# Mutating an antibody Fv against a DUF3617 family protein

The target was a DUF3617 family protein from Sphingomonadales.

Target sequence: MRLRFAIPLMLVPFSAEAQPAPDLKALQGFAPGAWQVTAIGGQSSSSQCLQDSAALLMGGRPGAQCSFSIIADSADSGTVTYRCSSGRSGRTSIRRDAKGIFTVDAQGLENGHPFQDRSEWRRSGGC

Starting Fv, with heavy (H:) and light (L:) chains each numbered sequentially: VH: EVKLEESGGGLVQPGGSMKLSCVASRFSISGLLMNWVRQSPEKGLEWVAQIDTKINNYATHYAESVKGRFTISRDDSKSSVYLQMNNLRAEDTGIYYCTGYLFYNWGQGTLVTVSA VL: DIVMTQAAPSVPVTPGESVSISCRSSKSLRQGNLWDDLYWFLQRPGQSPQLLIYRASDRVSGVPDRFSGSGSGTAFTLRISRVEAEDVGVYYCMQERVLPLTFGAGTKLELK

The predicted pose of the binder on its target:
Amino acid sequence: MRLRFAIPLMLVPFSAEAQPAPDLKALQGFAPGAWQVTAIGGQSSSSQCLQDSAALLMGGRPGAQCSFSIIADSADSGTVTYRCSSGRSGRTSIRRDAKGIFTVDAQGLENGHPFQDRSEWRRSGGC
Amino acid sequence: EVKLEESGGGLVQPGGSMKLSCVASRFSISGLLMNWVRQSPEKGLEWVAQIDTKINNYATHYAESVKGRFTISRDDSKSSVYLQMNNLRAEDTGIYYCTGYLFYNWGQGTLVTVSA
Amino acid sequence: DIVMTQAAPSVPVTPGESVSISCRSSKSLRQGNLWDDLYWFLQRPGQSPQLLIYRASDRVSGVPDRFSGSGSGTAFTLRISRVEAEDVGVYYCMQERVLPLTFGAGTKLELK
Repeated sequence: MRLRFAIPLMLVPFSAEAQPAPDLKALQGFAPGAWQVTAIGGQSSSSQCLQDSAALLMGGRPGAQCSFSIIADSADSGTVTYRCSSGRSGRTSIRRDAKGIFTVDAQGLENGHPFQDRSEWRRSGGC
Repeated sequence: EVKLEESGGGLVQPGGSMKLSCVASRFSISGLLMNWVRQSPEKGLEWVAQIDTKINNYATHYAESVKGRFTISRDDSKSSVYLQMNNLRAEDTGIYYCTGYLFYNWGQGTLVTVSA
Repeated sequence: DIVMTQAAPSVPVTPGESVSISCRSSKSLRQGNLWDDLYWFLQRPGQSPQLLIYRASDRVSGVPDRFSGSGSGTAFTLRISRVEAEDVGVYYCMQERVLPLTFGAGTKLELK
């Protein structure tokens, strides 16, 4: 029985459109599921379902086909640059503060408009 | 409106020191990669230094021509970036601009003149 | 260091005409097979540089669509169709592929 091999969940395939994520050491604590997003210096909080760590690297901005380049890769932090087919070009720094908790600095241009934000991402469970 | 404003330029003798400031009004720089760029008639636009955010331990990079003489720093609580310039040379003369990631926002610049 | 070359120091143009400004790099600005780290700026008289085009071809919001960037690898072009009086100034290219970041010497657009 494949379920008792501790890989029965591997028989449930990923979504066909999972984006490749760069291999950052700091993301070794990432798990798919529900993530609570809190704007640092703001009062808003929301929840997002993340399928892979690429979504975290985009600051939770909705999916476009994005390609990443690694700028820095440390045990607990990383920085990437990326470009999406939507015209977004970005630089994101992440820090793993604890298991399932990240601080994310996202900056860049989206369709020629600047964006920047800082957020805390905390995993809260399954979707 | 978001604005970067440089200050601290002026006339200085070769071998002297000067500290430039850049203040962001009406927005925080704490999540932004920040740069200094200078402009002179002889060399045109020249990137000088870069400082990263707290997440990356404020990592710095410098143009070879200024390495060891210039120090970029930031104070995010004051929305400010600084450039400490030591052992100044005539070739350091120029207008110094502060700018952010992708070079979208630029200040008006501050003039540094190194002359005997 | 990557050397950025703008071969033309100035280009005279009549209003309403189109112009192309060239920029070459001494090494490829291609990031993998993903994008080119090439930027275009306009500096109008008495002003700071203004970003027009990022990553070779992406236009900043508010920049007219008569400005377009093209090219890849080591050769890039900024095209300005139907030139207007406010387009006068110096155009610079810049690479962000590697540190140190480097600029071209500029191309001055002059009305005739």

All structures were predicted, and each outcome came from comparing computed interfaces, not from measurement.

## Mutant 1: H:S30A

H:S30A, in CDR-H1, was predicted to bind better than the starting Fv. H:Ser30 had only grazed target Asp105 and Arg118, whereas the alanine packed against Arg118, and H:Ile55 picked up a contact with target Val104. The serine hydroxyl had no steady partner on the target, so a methyl group probably made a better neighbour for the long arginine side chain. This mutant became the baseline.

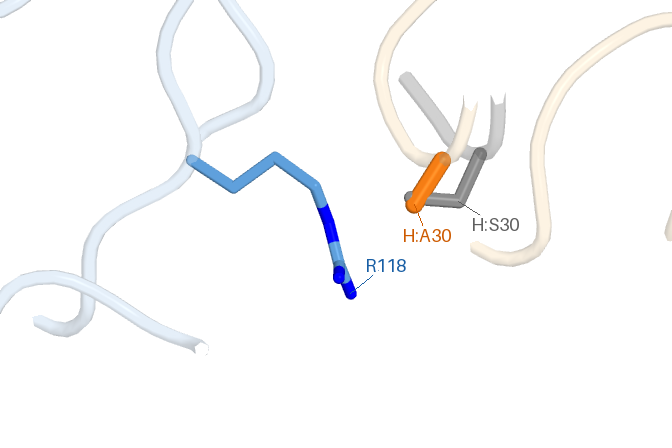
H:S30A beside target Arg118, with the old side chain in gray, the new one in orange and the target in blue. Only one of the repeated predictions is pictured each time, with dashes for its possible hydrogen bonds; the description keeps to bonds found in a majority of the models.

## Mutant 2: H:L102M and L:S57D

Adding H:L102M and L:S57D improved predicted binding. In CDR-H3, the methionine lay against target Gly108 and Leu109, as the leucine had. In CDR-L2, the aspartate turned a glancing contact with target Arg83 into a salt bridge, joining L:Asp58 on the same arginine. Framework residue L:Tyr54 lost its packing against target Ser89.

The salt bridge was the more visible change, but the flexible methionine might also have fitted better, and their effects could not be separated. Both mutations entered the baseline.

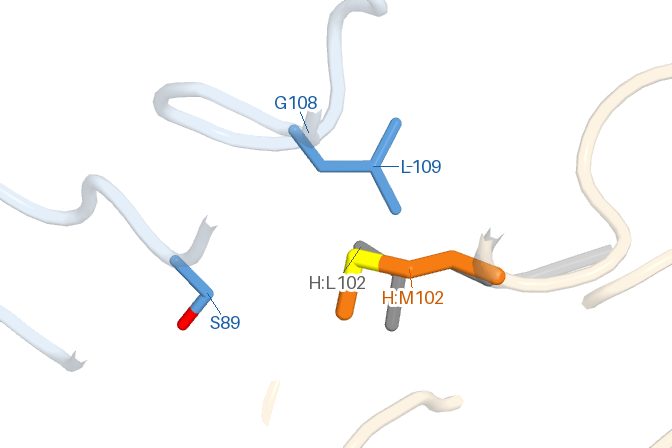
H:L102M with target Ser89, Gly108 and Leu109.

## Mutant 3: H:Y104F and L:S61R

With H:Y104F and L:S61R, predicted binding was far weaker. The Fv could not be placed reliably on the target, leaving only the old contacts to reason from. H:Tyr104 had rested on target Leu109 and Pro114. L:Ser61 had fitted closely against a target loop, hydrogen bonding to His113 and, backbone to backbone, to Gly112.

Arginine may have been too bulky for that spot, or the tyrosine hydroxyl may have mattered in a way the contacts did not reveal. Neither mutation was kept.

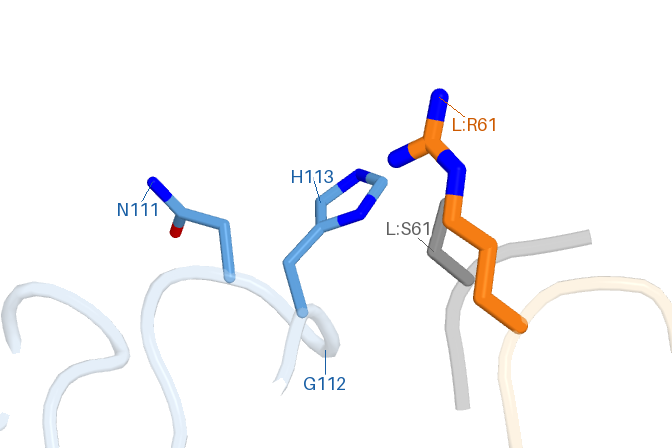
L:S61R with target Asn111, Gly112 and His113.

## Mutant 4: H:Y101V

H:Y101V left predicted binding essentially unchanged. This CDR-H3 tyrosine had spanned target Gly90, Arg91, Gln107 and Gly108. Of these, valine kept only Gly108, but it also reached target Pro114, while L:Tyr54 regained target Ser89. The new packing may have offset the old, so the aromatic ring seemed dispensable despite its broad footprint. The baseline retained the tyrosine.

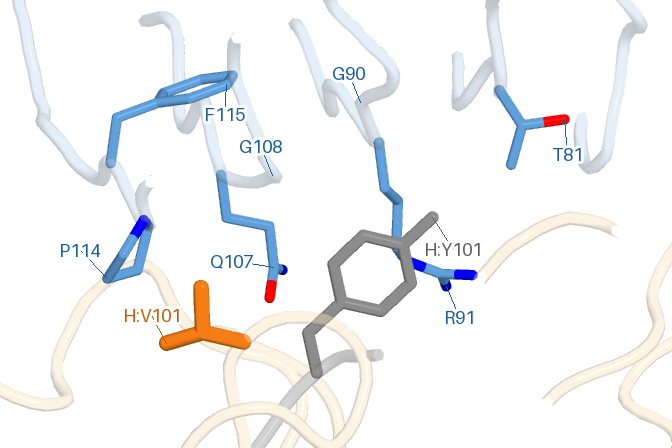
H:Y101V with target residues including Gly90, Arg91, Gln107, Gly108 and Pro114.

## Mutant 5: H:K54E

Predicted binding was about the same after the charge reversal H:K54E in CDR-H2. The lysine had scarcely reached target Arg95. Glutamate formed salt bridges with target Arg95 and Arg118 and packed against the latter, while H:Ala30 lost its own contact with Arg118. L:Tyr54 again met target Ser89.

An acid suited this basic patch on paper, but the cost of desolvating the charges, together with the lost alanine contact, may have cancelled the benefit. The mutation was not carried forward.

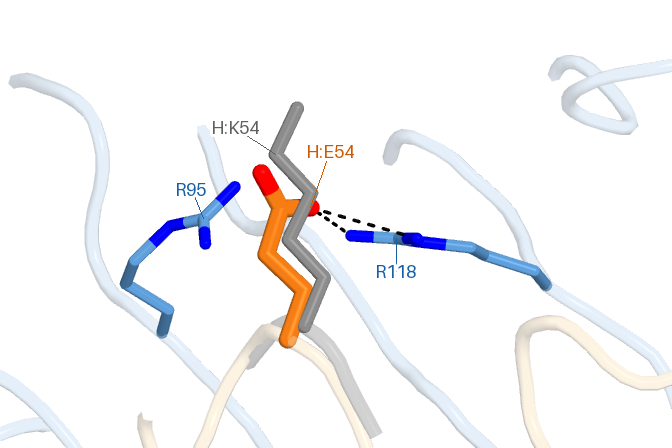
H:K54E with target Arg95 and Arg118.

## Mutant 6: H:S28D and L:D57Y

Pairing H:S28D with L:D57Y made no appreciable difference to predicted binding. H:Asp28 preserved the serine's backbone hydrogen bond to target Gln116 and added a salt bridge to target Arg118. L:Tyr57 gave up the bridge to target Arg83 and found no lasting contact in its place. A gain on one chain may have balanced a loss on the other, or neither bridge was worth much. The baseline stood.

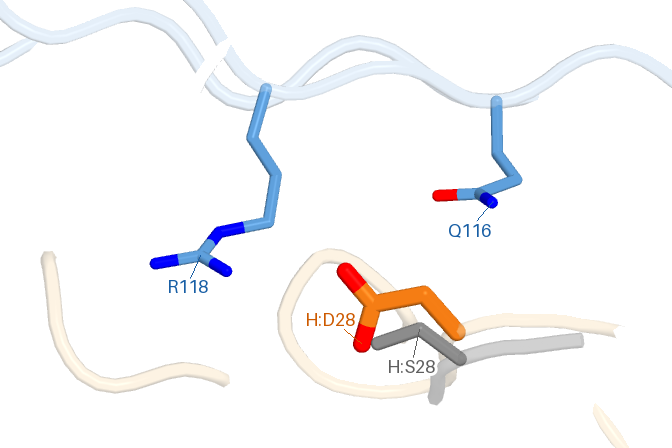
H:S28D with target Gln116 and Arg118.

## Mutant 7: H:T53D

The CDR-H2 mutant H:T53D was predicted to bind about as well as the baseline. The threonine had hydrogen bonded to target Asp105, and the replacement instead set a negative charge beside that carboxylate. H:Ile55 also slipped off target Val104. Both changes looked unfavorable, so the contacts did not explain the neutral result. Threonine stayed.

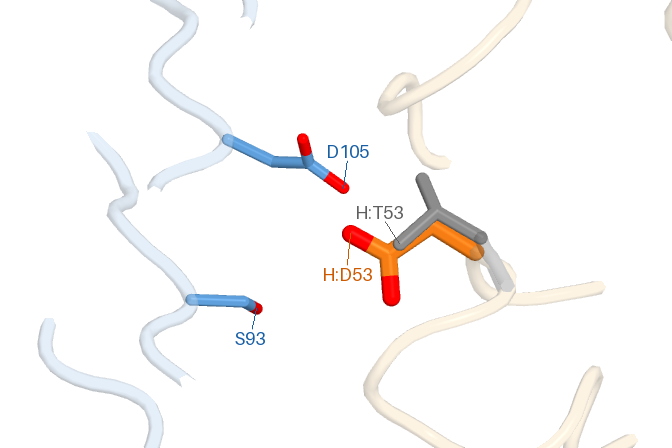
H:T53D with target Ser93 and Asp105.

## Mutant 8: H:Y104D and L:V60I

Together, H:Y104D and L:V60I were predicted to weaken binding greatly. H:Asp104 still touched target Pro114 but no longer covered Leu109, and H:Tyr101 lost target Gly108. In CDR-L2, where the valine had just brushed target Gly112, L:Ile60 packed against Leu109.

The likeliest cause was the exchange of an aromatic ring for a short, charged side chain against a hydrophobic patch, although the isoleucine could have contributed. Both mutations were dropped.

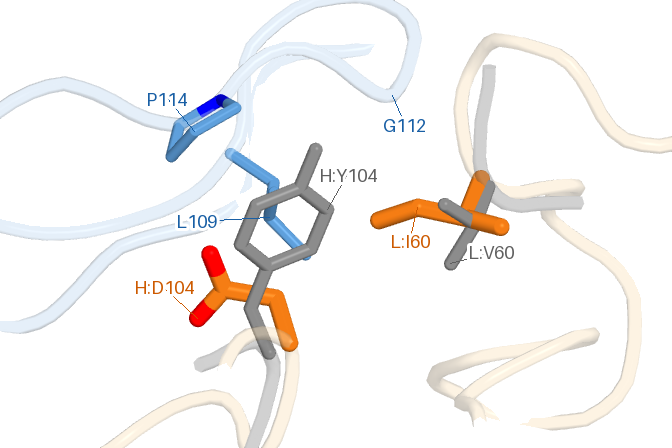
H:Y104D and L:V60I with target Leu109, Gly112 and Pro114.

## Mutant 9: H:L33V and H:Y101I

With H:L33V and H:Y101I, predicted binding held steady. H:Val33 still packed against target Arg91 but lacked the leucine's backbone hydrogen bond to target Gln107. H:Ile101 behaved like the earlier valine, keeping target Gly108 and trading Gly90, Arg91 and Gln107 for Pro114, while L:Tyr54 recovered target Ser89. This again suggested that a branched aliphatic residue could stand in for H:Tyr101. The baseline did not change.

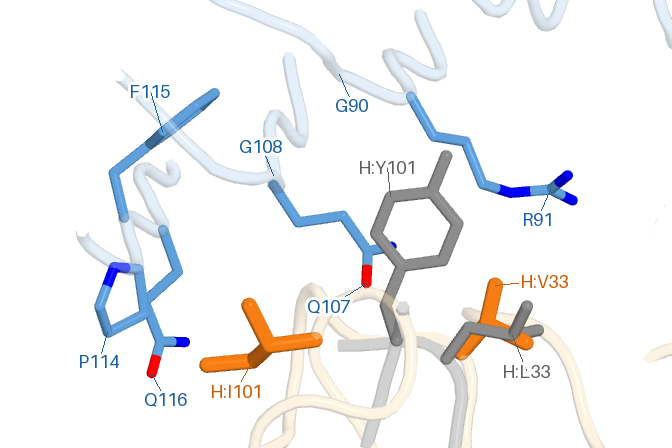
H:Y101I and H:L33V with target residues including Gly90, Arg91, Gln107, Gly108 and Pro114.

## Mutant 10: H:G31P and L:D57S

H:G31P, combined with the reversion L:D57S, left predicted binding much as it was. Proline kept the glycine's backbone hydrogen bond to target Gln107 and added packing against Asp105, Gln116 and Asp117. Its CDR-H1 neighbours adjusted: H:Ser28 lost its hydrogen bond to target Gln116, and H:Ala30 held target Arg118 through a backbone hydrogen bond instead of packing.

L:Ser57 made only marginal contact with target Arg83. Either the proline compensated for the missing salt bridge, or that bridge had contributed little in mutant 2. Neither mutation was adopted.

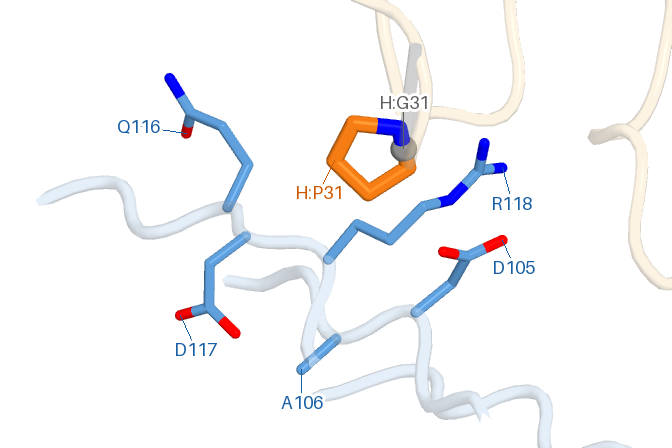
H:G31P with target Asp105, Ala106, Gln116, Asp117 and Arg118.

## Mutant 11: L:Y54I and L:S61P

The double mutant L:Y54I and L:S61P was predicted to bind far worse. No trustworthy model of the complex emerged, so the new contacts were unknown. In the baseline, L:Tyr54 had leaned on target Leu109 and Gly112 and hydrogen bonded to the Gly112 backbone, which L:Ser61 also held.

Isoleucine has neither the ring nor the hydroxyl, and proline restricts the backbone and removes its amide hydrogen. Either could plausibly have loosened the grip on this target loop. Both were discarded.

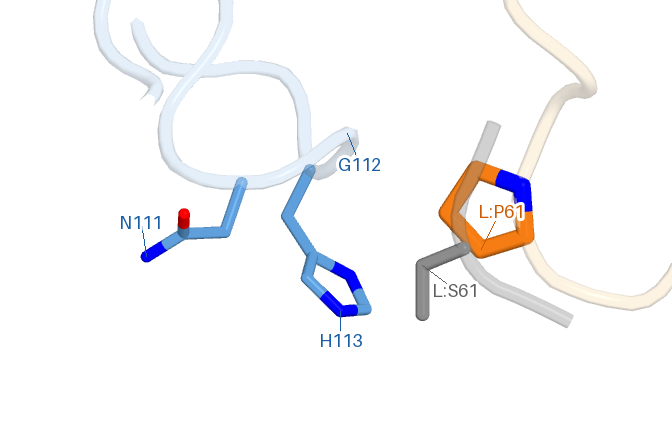
L:S61P with target Asn111, Gly112 and His113.

## Mutant 12: L:E96D

Predicted binding was effectively unchanged by L:E96D in CDR-L3. Neither the glutamate nor the shorter aspartate made a persistent contact with the target, and the charge was conserved, which probably explained the lack of effect. The baseline kept its glutamate.

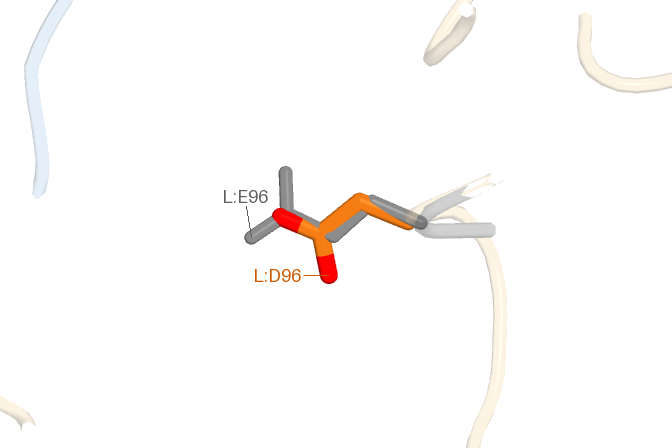
L:E96D, with no target residue near enough to be drawn.

## Mutant 13: H:A30S and L:Q31R

H:A30S and L:Q31R reduced predicted binding. Restoring H:Ser30 left only a faint contact with target Arg118. In CDR-L1, L:Arg31 still packed against target Ser69 and extended to Thr81, but it lost the glutamine's hydrogen bond to Ser69.

Since alanine had outperformed serine on its own in mutant 1, the reversion probably accounted for at least part of the decline. The share due to L:Arg31 remained uncertain, and the baseline was retained.

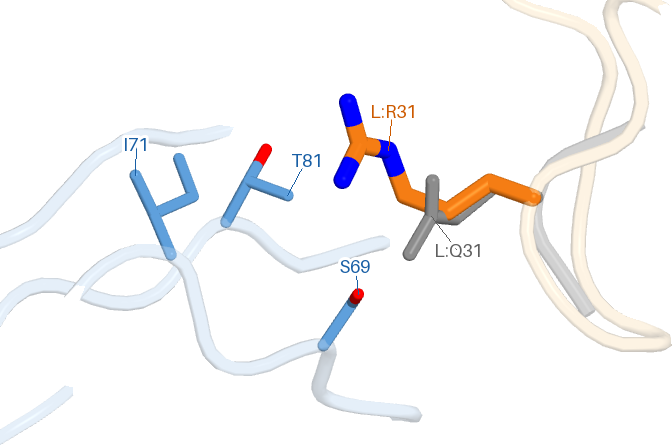
L:Q31R with target Ser69, Ile71 and Thr81.

## Mutant 14: L:S61G

L:S61G had no clear effect on predicted binding. Glycine lost the serine's packing against the target loop and its hydrogen bond to His113, but preserved the main-chain hydrogen bond with target Gly112. The backbone therefore seemed to matter more here than the side chain. That reading fitted the large losses in the mutants carrying arginine or proline at this position, though neither residue was tested alone. Serine remained in the baseline.

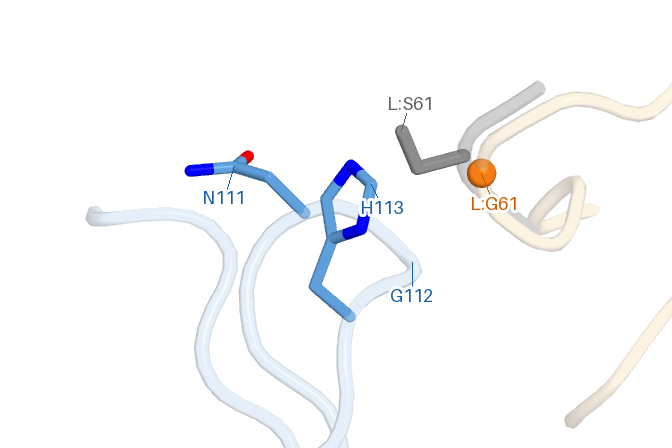
L:S61G with target Asn111, Gly112 and His113.

## Mutant 15: H:F27Y and H:G31H

Predicted binding was weaker with H:F27Y and H:G31H, both in CDR-H1. H:Tyr27 settled against target Gln116, which the phenylalanine had only skimmed. H:His31 kept the backbone hydrogen bond to target Gln107 and spread over Asp105, Gln116, Asp117 and Arg118. L:Tyr54 regained target Ser89, but H:Ala30 lost target Arg118.

The added packing did not explain the decline, and the alanine contact had been lost without penalty in mutants 5 and 10. Crowding or burial of polar groups was a possible cause. Neither mutation was kept.

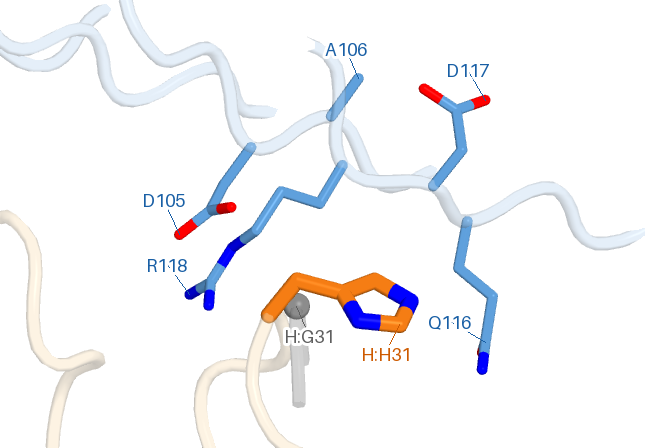
H:G31H with target Asp105, Ala106, Gln116, Asp117 and Arg118.

## The final design and what the predictions favored

The best design was mutant 2, carrying H:S30A, H:L102M and L:S57D. It was predicted to bind far better than the starting Fv, and its interface was modelled with confidence.

Final sequence: VH: EVKLEESGGGLVQPGGSMKLSCVASRFSIAGLLMNWVRQSPEKGLEWVAQIDTKINNYATHYAESVKGRFTISRDDSKSSVYLQMNNLRAEDTGIYYCTGYMFYNWGQGTLVTVSA VL: DIVMTQAAPSVPVTPGESVSISCRSSKSLRQGNLWDDLYWFLQRPGQSPQLLIYRADDRVSGVPDRFSGSGSGTAFTLRISRVEAEDVGVYYCMQERVLPLTFGAGTKLELK

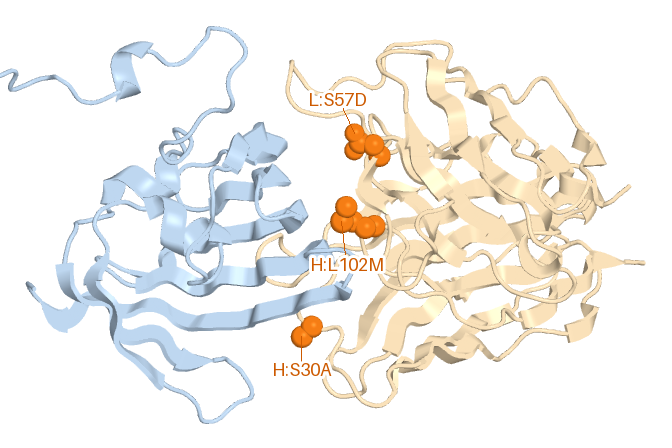
The whole final complex, with the target in pale blue, the binder in pale orange and the side chains that differ from the start as orange spheres.

Above all, the predictions favored preserving the hold on the target from Leu109 to Pro114. That meant aromatic packing from H:Tyr104, a ring and a hydrogen bond from L:Tyr54, and a small residue at L:61, serine or glycine, whose backbone could pair with target Gly112. Every large loss involved at least one of these positions, always in a double mutant.

Across the target's strands, the modelled interface also drew on the nonpolar bulk of H:Leu32, H:Ile55 and L:Trp35, hydrogen bonds from H:Asn56 and L:Arg55, and salt bridges from H:Asp52 to target Arg91 and L:Asp58 to target Arg83. None of these was mutated, so their importance was inferred from structure alone.

The predictions preferred alanine to serine at H:30, and favored H:Met102 with L:Asp57 as a pair, while H:101 tolerated smaller hydrophobic residues. Extra acids near target Arg95 and Arg118 brought no net predicted gain. The changes to avoid, as far as paired mutations could show, were replacing H:Tyr104 or L:Tyr54, putting arginine or proline at L:61, and enlarging H:27 and H:31 together.